# Nanobody substitutions against a BatD family protein

The binder covers a surface where a helix meets neighbouring beta strands, mixing leucines and isoleucines with charged side chains. The target is a BatD family protein from Croceimicrobium, possibly a single domain of it, and the binder is a nanobody. All structures and effects on binding here are computed estimates, not measurements.

Target sequence: MKSLVFLVLLGFGSGLMAQNIKTRLEFYDQGEGTERVRIIVSVDETPDSVAHLEIDGQILPISSTSSHMSIINGVTTREVSYTYYYYPNKKGDFSFYPPTMYFDEKRVKGKKVDFSISSFKENEENKPDAKSILSSPDKRISLTKDGGILEEYRNGEWMVVRKLDKETCAKIILLSQEQKEL

Starting binder: QVQLQESGGGLVQTGGSLRLSCKASGRSIRDLSMAWSRQAPGKQREFVASILGVIDVAYYSGSVKGRFTVSRDNAKETVYLQMNDLKPEDSAVYYCAATRRLDFFVPESEFDYWGRGTQVTVSS

Backbone model:
Amino acid sequence: MKSLVFLVLLGFGSGLMAQNIKTRLEFYDQGEGTERVRIIVSVDETPDSVAHLEIDGQILPISSTSSHMSIINGVTTREVSYTYYYYPNKKGDFSFYPPTMYFDEKRVKGKKVDFSISSFKENEENKPDAKSILSSPDKRISLTKDGGILEEYRNGEWMVVRKLDKETCAKIILLSQEQKEL
Amino acid sequence: QVQLQESGGGLVQTGGSLRLSCKASGRSIRDLSMAWSRQAPGKQREFVASILGVIDVAYYSGSVKGRFTVSRDNAKETVYLQMNDLKPEDSAVYYCAATRRLDFFVPESEFDYWGRGTQVTVSS
């Protein structure tokens, strides 16, 4: 009973699936301010799906996925990582939640992550020309000057599968933002 | 608020086809993401197919991919599930669901509106 109470207290703290999602930030700054923030979100099992990641109103697409497996003292461990890039366009304080992870209908939410940008470098060559307004591991919608595109990840590359007009993209933006509670 | 009503279920032989309809009332479904789920006796409800609001991008479970097609007719406020090459394991109550959440994947627990279901029985 004391071990169960201990596990319930630590188990809700450590047994809450929020503790299984690890987030790491790397700031790329060559002396002229932060050019980008690399965000690495890791879990110990492959999820069925991953929600989008949003920072400061920007939906960030998954830049890469990696999976590693190791055996240490007869124990098999697995780490799946999802990498995102945030390109700052202002200084200040920022926060976000790691993407919700889904395992067999279970939801796992990570802890809120805070960071600060004291100075930043905006570079047209490093700045994405289009932002993803909706994304998943294998599909994304990005804005263009004439509207937007729907892309699918196939055989190691993103392929444009549909062009979208401005009205459609505006509706997607509006409806996806209505999901937030205010 | 949206009310959903499924129809088109019934008895069909293995290898046959059936088209389910989900009629919506109360609000336009054009901007809603819609899904089909099913539940066989003694099993948990499982995802079958979905169609993303606005742009009609479809997703399918692995067990039905290539055999089932989801589609939408906004003028009739109806979503369809065309089921081809039916198998006995497709026998279930099929439910239509809708959500205002616009995302490529929405878990069943986050769907706001559900229909009452329609029975599909596939005989050997």
């Amino acid at each position: 009973m004391k071990s169960l109470v201990f596990l319930v207290l630590l188990g809700f703290g450590s047994g809450l699936m929020a503790q299984n999602i690890k987030t790491r930030l790397e700031f790329y700054d060559q002396g002229e301010g932060t050019e980008r923030v690399r965000i690495i979100v890791s879990v110990d099992e492959t999820p069925d799906s991953v929600a989008h990641l949003e920072i400061d109103g920007q939906i960030l697409p998954i830049s890469s996925t990696s999976s590693h497996m190791s055996i240490i003292n007869g124990v098999t461990t697995r780490e799946v990582s999802y990498t995102y890039y945030y390109y700052p366009n202002k200084k200040g304080d920022f926060s976000f939640y790691p993407p919700t992870m889904y395992f067999d209908e279970k939801r796992v939410k990570g802890k809120k992550v805070d960071f600060s940008i004291s100075s930043f470098k905006e570079n047209e060559e490093n700045k994405p020309d289009a932002k993803s307004i909706l994304s998943s591991p294998d599909k994304r919608i990005s804005l263009t000057k004439d509207g937007g595109i729907l892309e699918e990840y196939r055989n190691g590359e993103w392929m444009v599968v549909r062009k979208l007009d401005k009205e459609t993209c505006a509706k997607i933006i509006l409806l996806s933002q209505e999901q937030k509670e205010l | 608020q949206v009310q959903l009503q499924e129809s088109g279920g019934g008895l069909v032989q293995t290898g046959g086809s059936l088209r389910l309809s989900c009629k919506a009332s109360g609000r336009s479904i054009r901007d809603l993401s819609m899904a089909w789920s099913r539940q066989a006796p003694g099993k948990q409800r499982e995802f079958v197919a979905s169609i993303l609001g606005v742009i009609d991008v479809a997703y399918y479970s692995g067990s039905v991919k290539g055999r089932f097609t989801v589609s939408r007719d906004n003028a009739k406020e109806t979503v369809y599930l065309q089921m081809n090459d039916l198998k006995p394991e497709d026998s279930a109550v099929y439910y239509c669901a809708a959500t205002r959440r616009l995302d490529f994947f929405v878990p069943e627990s986050e769907f706001d509106y559900w229909g009452r279901g329609t029975q599909v029985t596939v005989s050997s």

Numbering is sequential along each chain, not by an antibody scheme. Each trial alters the incumbent, the best design so far, and is compared with it.

## Trial 1: leucine 102 to tyrosine

The binder's Leu102, in CDR3, rests on target Ile172 and Leu175, and its backbone hydrogen-bonds to Gln179. Is leucine 102 to tyrosine a gain, a loss or a wash?

Prediction: A gain, and this becomes the incumbent. In a shifted pose, tyrosine keeps Ile172 and Leu175 and adds Leu134. Its large ring probably bridges the hydrophobic faces of helix and strand.

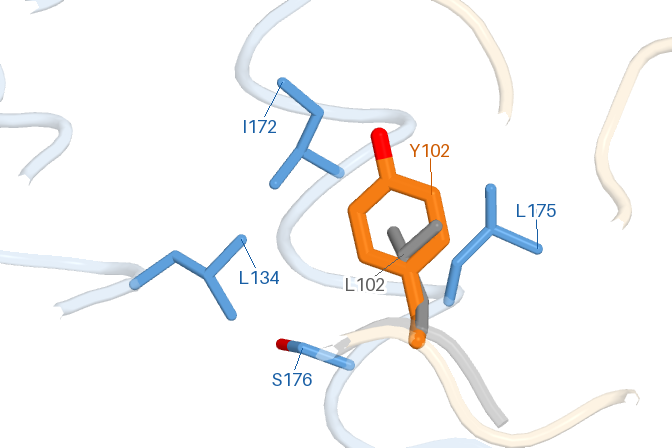
Leucine 102 to tyrosine near target Leu134, Ile172 and Leu175, with the old side chain gray, the new one orange and target residues blue. Dashes in these pictures mark polar contacts in a single prediction; the description keeps to bonds found in a majority of the models.

## Trial 2: arginine 30 to serine

The binder's Arg30, in CDR1, only grazes target Lys171. Does arginine 30 to serine make a better or a worse binder?

Prediction: Neither; it stays comparable. Serine makes no lasting contact, the pose shifts, and binder Asp31 loses its salt bridge to Lys171. Neither interaction seems essential.

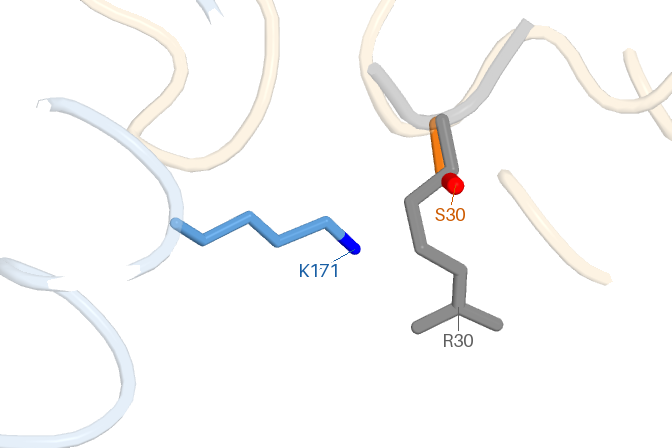
Arginine 30 to serine beside target Lys171.

## Trial 3: valine 106 to isoleucine

The binder's Val106, in CDR3, has no consistent target contact. Can you order valine 106 to isoleucine without losing binding?

Prediction: Yes, binding should hold steady. The pose moves, but isoleucine also finds no partner, so its extra carbon probably adds little.

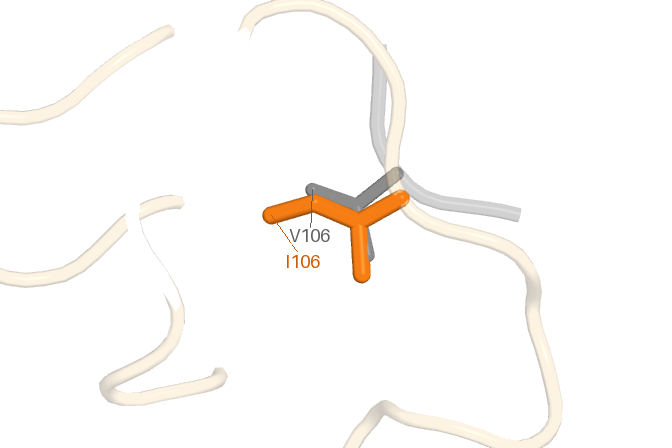
Valine 106 to isoleucine, with no target residue close enough to draw.

## Trial 4: serine 109 to threonine

The binder's Ser109, in CDR3, makes no steady contact either. Is the serine 109 to threonine variant predicted to bind more strongly?

Prediction: No, it appears comparable. Despite a shift in pose, threonine stays off the interface, where a conservative change presumably matters little.

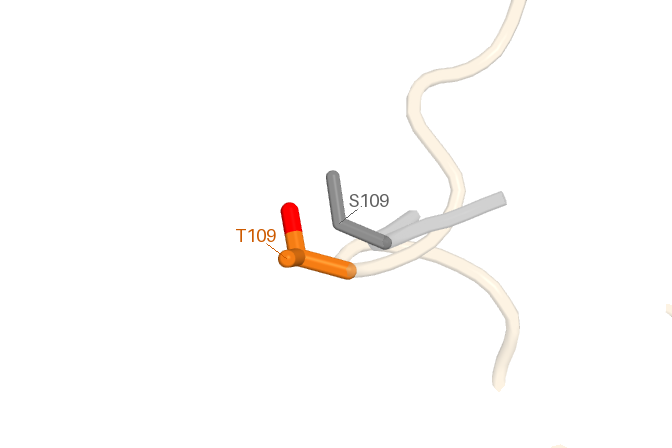
Serine 109 to threonine, with no target residue in drawing range.

## Trial 5: arginine 101 to asparagine

The binder's Arg101, in CDR3, lies against target Ser64. Would you regret ordering arginine 101 to asparagine?

Prediction: Probably; binding gets far worse, and the binder can no longer be placed reliably. The Ser64 contact hardly explains so large a drop. Arginine may help shape the loop.

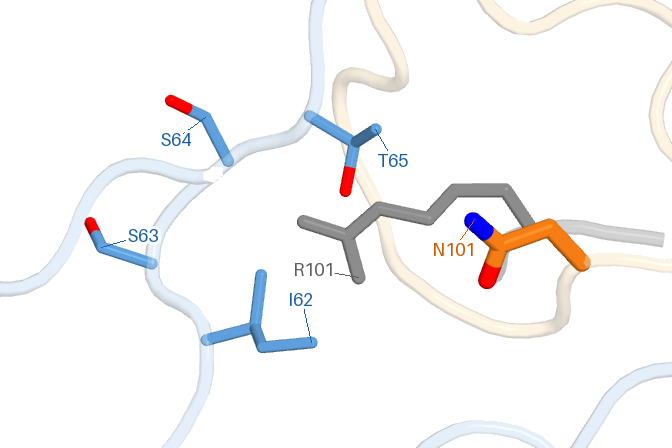
Arginine 101 to asparagine, overlaid on the earlier pose near target Ile62, Ser63, Ser64 and Thr65.

## Trial 6: isoleucine 55 to aspartate

The binder's Ile55, in CDR2, packs against target Ile172, and its backbone hydrogen-bonds to Arg162. Isoleucine 55 to aspartate: gain, loss or wash?

Prediction: A large loss, with no convincing pose. Although aspartate could in principle pair with Arg162, putting a charge against hydrophobic Ile172 likely costs more.

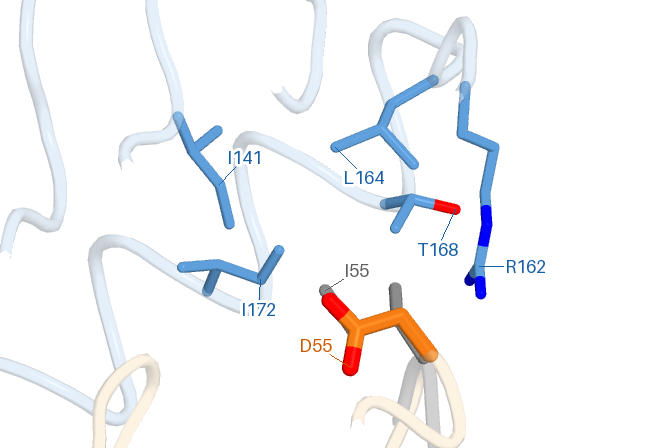
Isoleucine 55 to aspartate, overlaid on the earlier pose near target Ile141, Arg162, Leu164 and Ile172.

## Trial 7: tyrosine 102 to valine

The binder's Tyr102 spans target Leu134, Ile172 and Leu175. Would you judge tyrosine 102 to valine a better or a worse binder?

Prediction: A worse binder. In a shifted pose, valine retains only Leu175, through packing and a hydrogen bond between backbones. New contacts elsewhere, including binder Val54 with target Ile172, do not compensate. Valine is probably too short to bridge the patch.

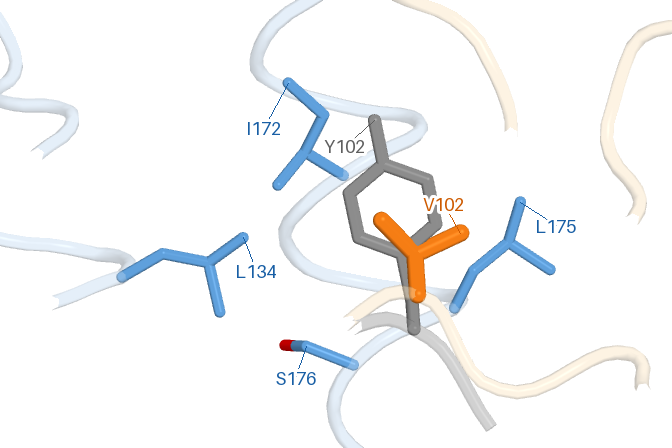
Tyrosine 102 to valine near target Leu134, Ile172 and Leu175.

## Trial 8: glutamate 110 to serine

The binder's Glu110, in CDR3, just brushes target Ser66. Can you order glutamate 110 to serine without worrying about binding?

Prediction: Yes, binding should stay about the same. The pose shifts and that faint contact disappears, suggesting that neither it nor the charge contributes much.

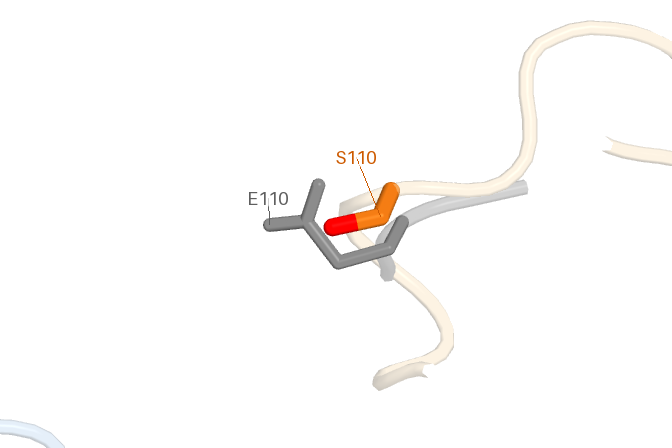
Glutamate 110 to serine, with no target residue near enough to show.

## Trial 9: leucine 52 to asparagine

The binder's Leu52, in CDR2, lightly touches target Leu134. Is the leucine 52 to asparagine variant predicted to bind more strongly?

Prediction: Yes, it appears to, and it becomes the incumbent. Asparagine has no steady target partner, the pose shifts, and binder Phe104 loses contact with Ser136. The contacts do not explain the gain, which may come from how the loops settle.

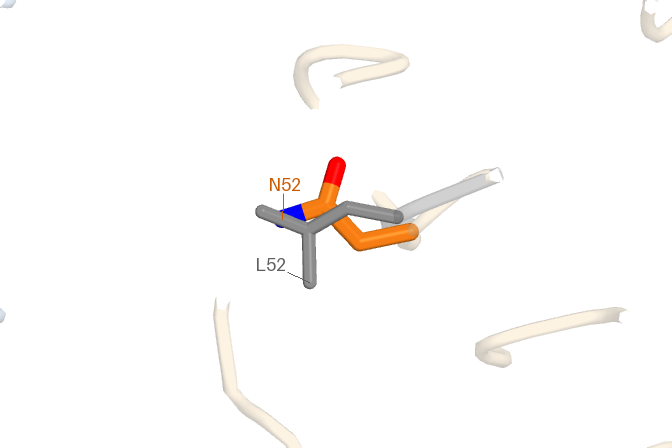
Leucine 52 to asparagine, with no target residue close enough to draw.

## Trial 10: phenylalanine 104 to valine

The binder's Phe104, in CDR3, sits against target Leu134, Ser135, Lys139, Arg140, Ile141 and Leu150. Would you regret ordering phenylalanine 104 to valine?

Prediction: Probably; binding falls sharply. Valine reaches only Ser135, Ser136 and Ile141. As the pose shifts, CDR2 gains contacts, but binder Asp31 stops packing against Lys171. A small branched side chain likely cannot cover the strands as the ring does.

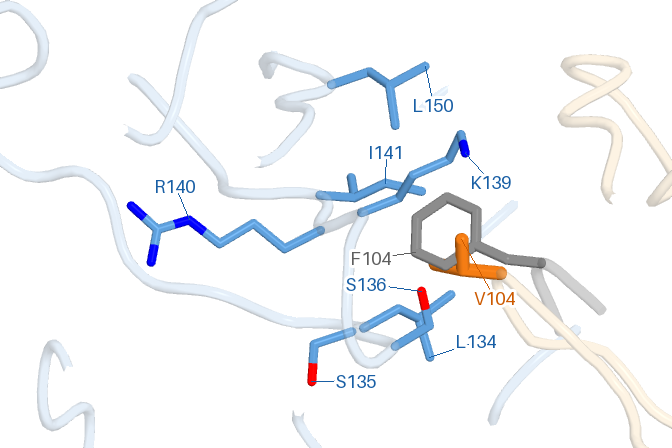
Phenylalanine 104 to valine among target Leu134, Ser135, Ser136, Lys139, Arg140, Ile141 and Leu150.

## Trial 11: tyrosine 102 to histidine

In this incumbent, binder Tyr102 touches target Leu134, Ile172 and Leu175, with a backbone hydrogen bond to Gln179. Is tyrosine 102 to histidine a gain, a loss or a wash?

Prediction: A large loss, although histidine keeps the same partners. Elsewhere, binder Val54 and Ile55 gain hydrophobic contacts, while Asp31 loses its packing against Lys171 and Leu175. The smaller, more polar ring probably suits this hydrophobic patch poorly.

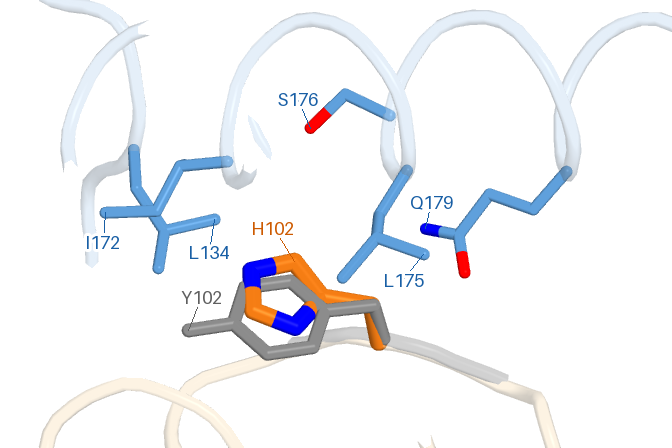
Tyrosine 102 to histidine near target Leu134, Ile172, Leu175 and Gln179.

## Trial 12: tyrosine 59 to lysine

The binder's Tyr59, in CDR2, hydrogen-bonds to target Asp138 and leans on both it and Lys139. Does tyrosine 59 to lysine make a better or a worse binder?

Prediction: A much worse binder, with no dependable pose. Lysine might pair with Asp138, but it gives up the flat ring and may be repelled by Lys139.

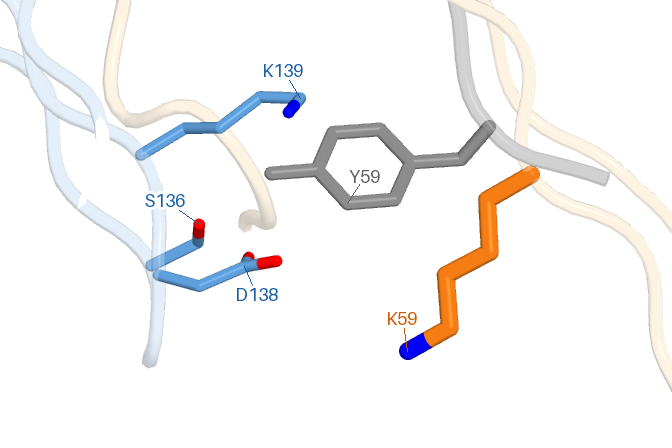
Tyrosine 59 to lysine near target Ser136, Asp138 and Lys139.

## Trial 13: tyrosine 59 to arginine

The binder's Tyr59 still lies against target Asp138 and Lys139. Can you order tyrosine 59 to arginine without losing binding?

Prediction: No, binding likely drops steeply, and again the pose is unresolved. Both positive replacements fare badly, suggesting that a neutral ring suits this spot better than a flexible, charged chain.

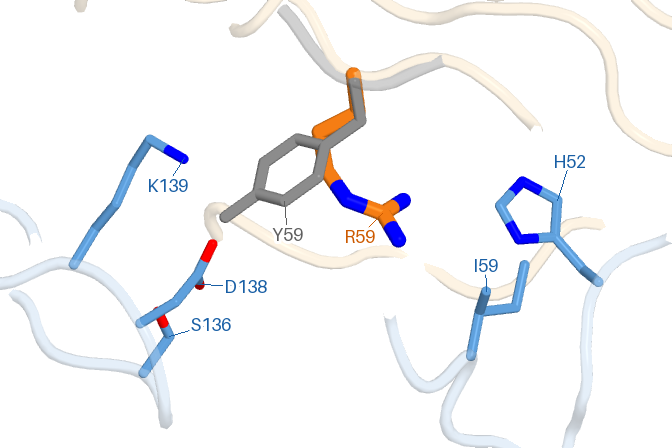
Tyrosine 59 to arginine, overlaid on the earlier pose near target Ser136, Asp138 and Lys139.

## Trial 14: phenylalanine 105 to tyrosine

The binder's Phe105, in CDR3, has no lasting target contact in the incumbent. Is the phenylalanine 105 to tyrosine variant predicted to bind more strongly?

Prediction: No, it appears comparable. Tyrosine gains no steady contact, so its hydroxyl seems to have little to do.

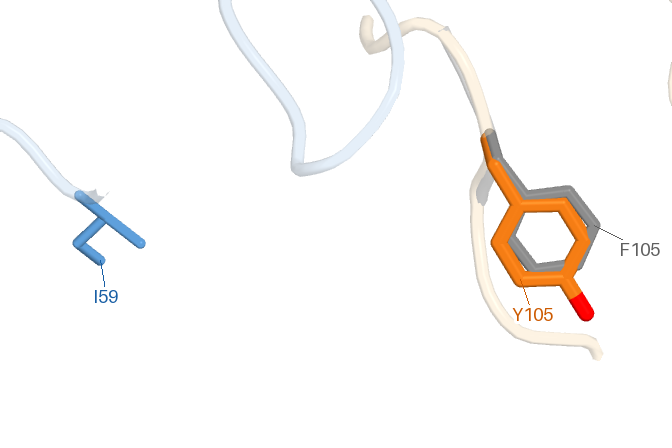
Phenylalanine 105 to tyrosine near target Ile59.

## Trial 15: aspartate 31 to tyrosine

The binder's Asp31, in CDR1, packs against target Lys171 and Leu175 and forms a salt bridge with the lysine. Would you regret ordering aspartate 31 to tyrosine?

Prediction: Not really; binding is about unchanged. Tyrosine touches both residues without the salt bridge. Ring packing may offset its loss, or the charge pair may be worth little.

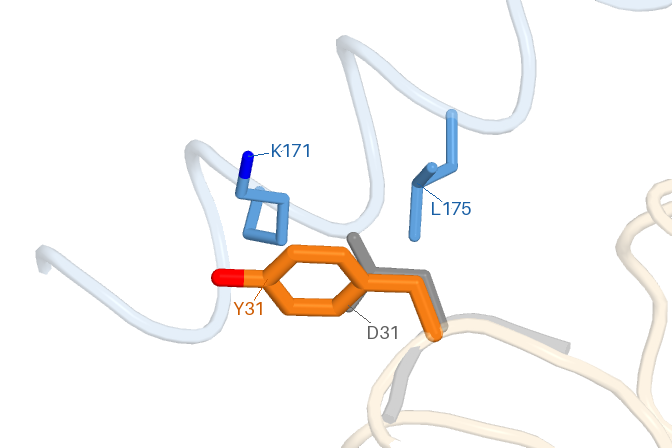
Aspartate 31 to tyrosine beside target Lys171 and Leu175.

## Trial 16: isoleucine 55 to aspartate

With Asn52 now in the binder, Ile55 still touches target Ile172 and bonds to Arg162 through its backbone. In this setting, is isoleucine 55 to aspartate a gain, a loss or a wash?

Prediction: A large loss again. The binder adopts a different pose, in which aspartate only skims target Gln30 and Arg162. Losing hydrophobic packing against Ile172 is the likely cause.

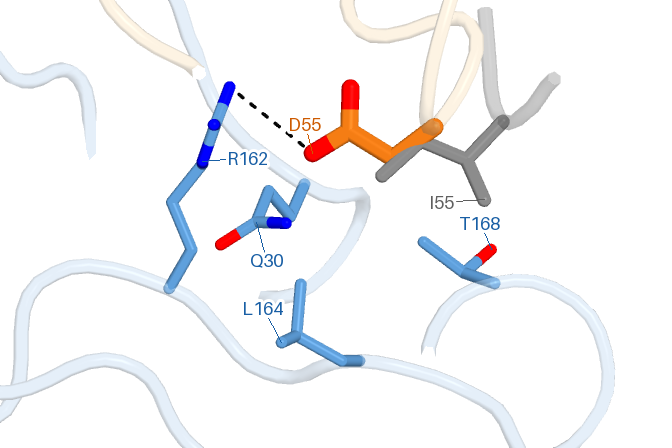
Isoleucine 55 to aspartate near target Gln30, Arg162, Leu164 and Thr168.

## What the target wants

The best design carries leucine 102 to tyrosine and leucine 52 to asparagine. It is predicted to bind far better than the start, with moderate confidence in the modelled interface.

Final binder: QVQLQESGGGLVQTGGSLRLSCKASGRSIRDLSMAWSRQAPGKQREFVASINGVIDVAYYSGSVKGRFTVSRDNAKETVYLQMNDLKPEDSAVYYCAATRRYDFFVPESEFDYWGRGTQVTVSS

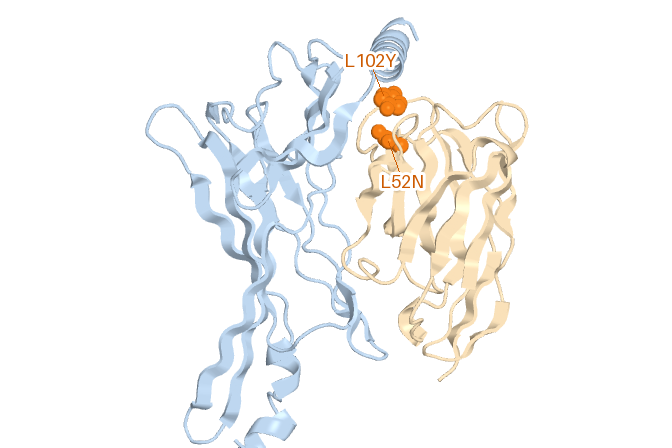
The final complex, with the target pale blue, the binder pale orange and the changed side chains as orange spheres.

The predictions favor large, mostly hydrophobic rings in CDR3: binder Tyr102 across target Leu134, Ile172 and Leu175, and Phe104 on the strands around Ile141 and Leu150. In CDR2, they favor hydrophobic Ile55 against target Ile172 and neutral, aromatic Tyr59 beside Asp138 and Lys139. Binder Arg101 and Asn52 are also favored, for reasons the contacts leave unclear.

Binder position 31 accepts aspartate or tyrosine, and positions 30, 105, 106, 109 and 110 tolerate the substitutions tried. The predictions argue against shrinking 102 or 104, using histidine at 102, or placing a negative charge at 55 or a positive one at 59, even with an opposite target charge nearby.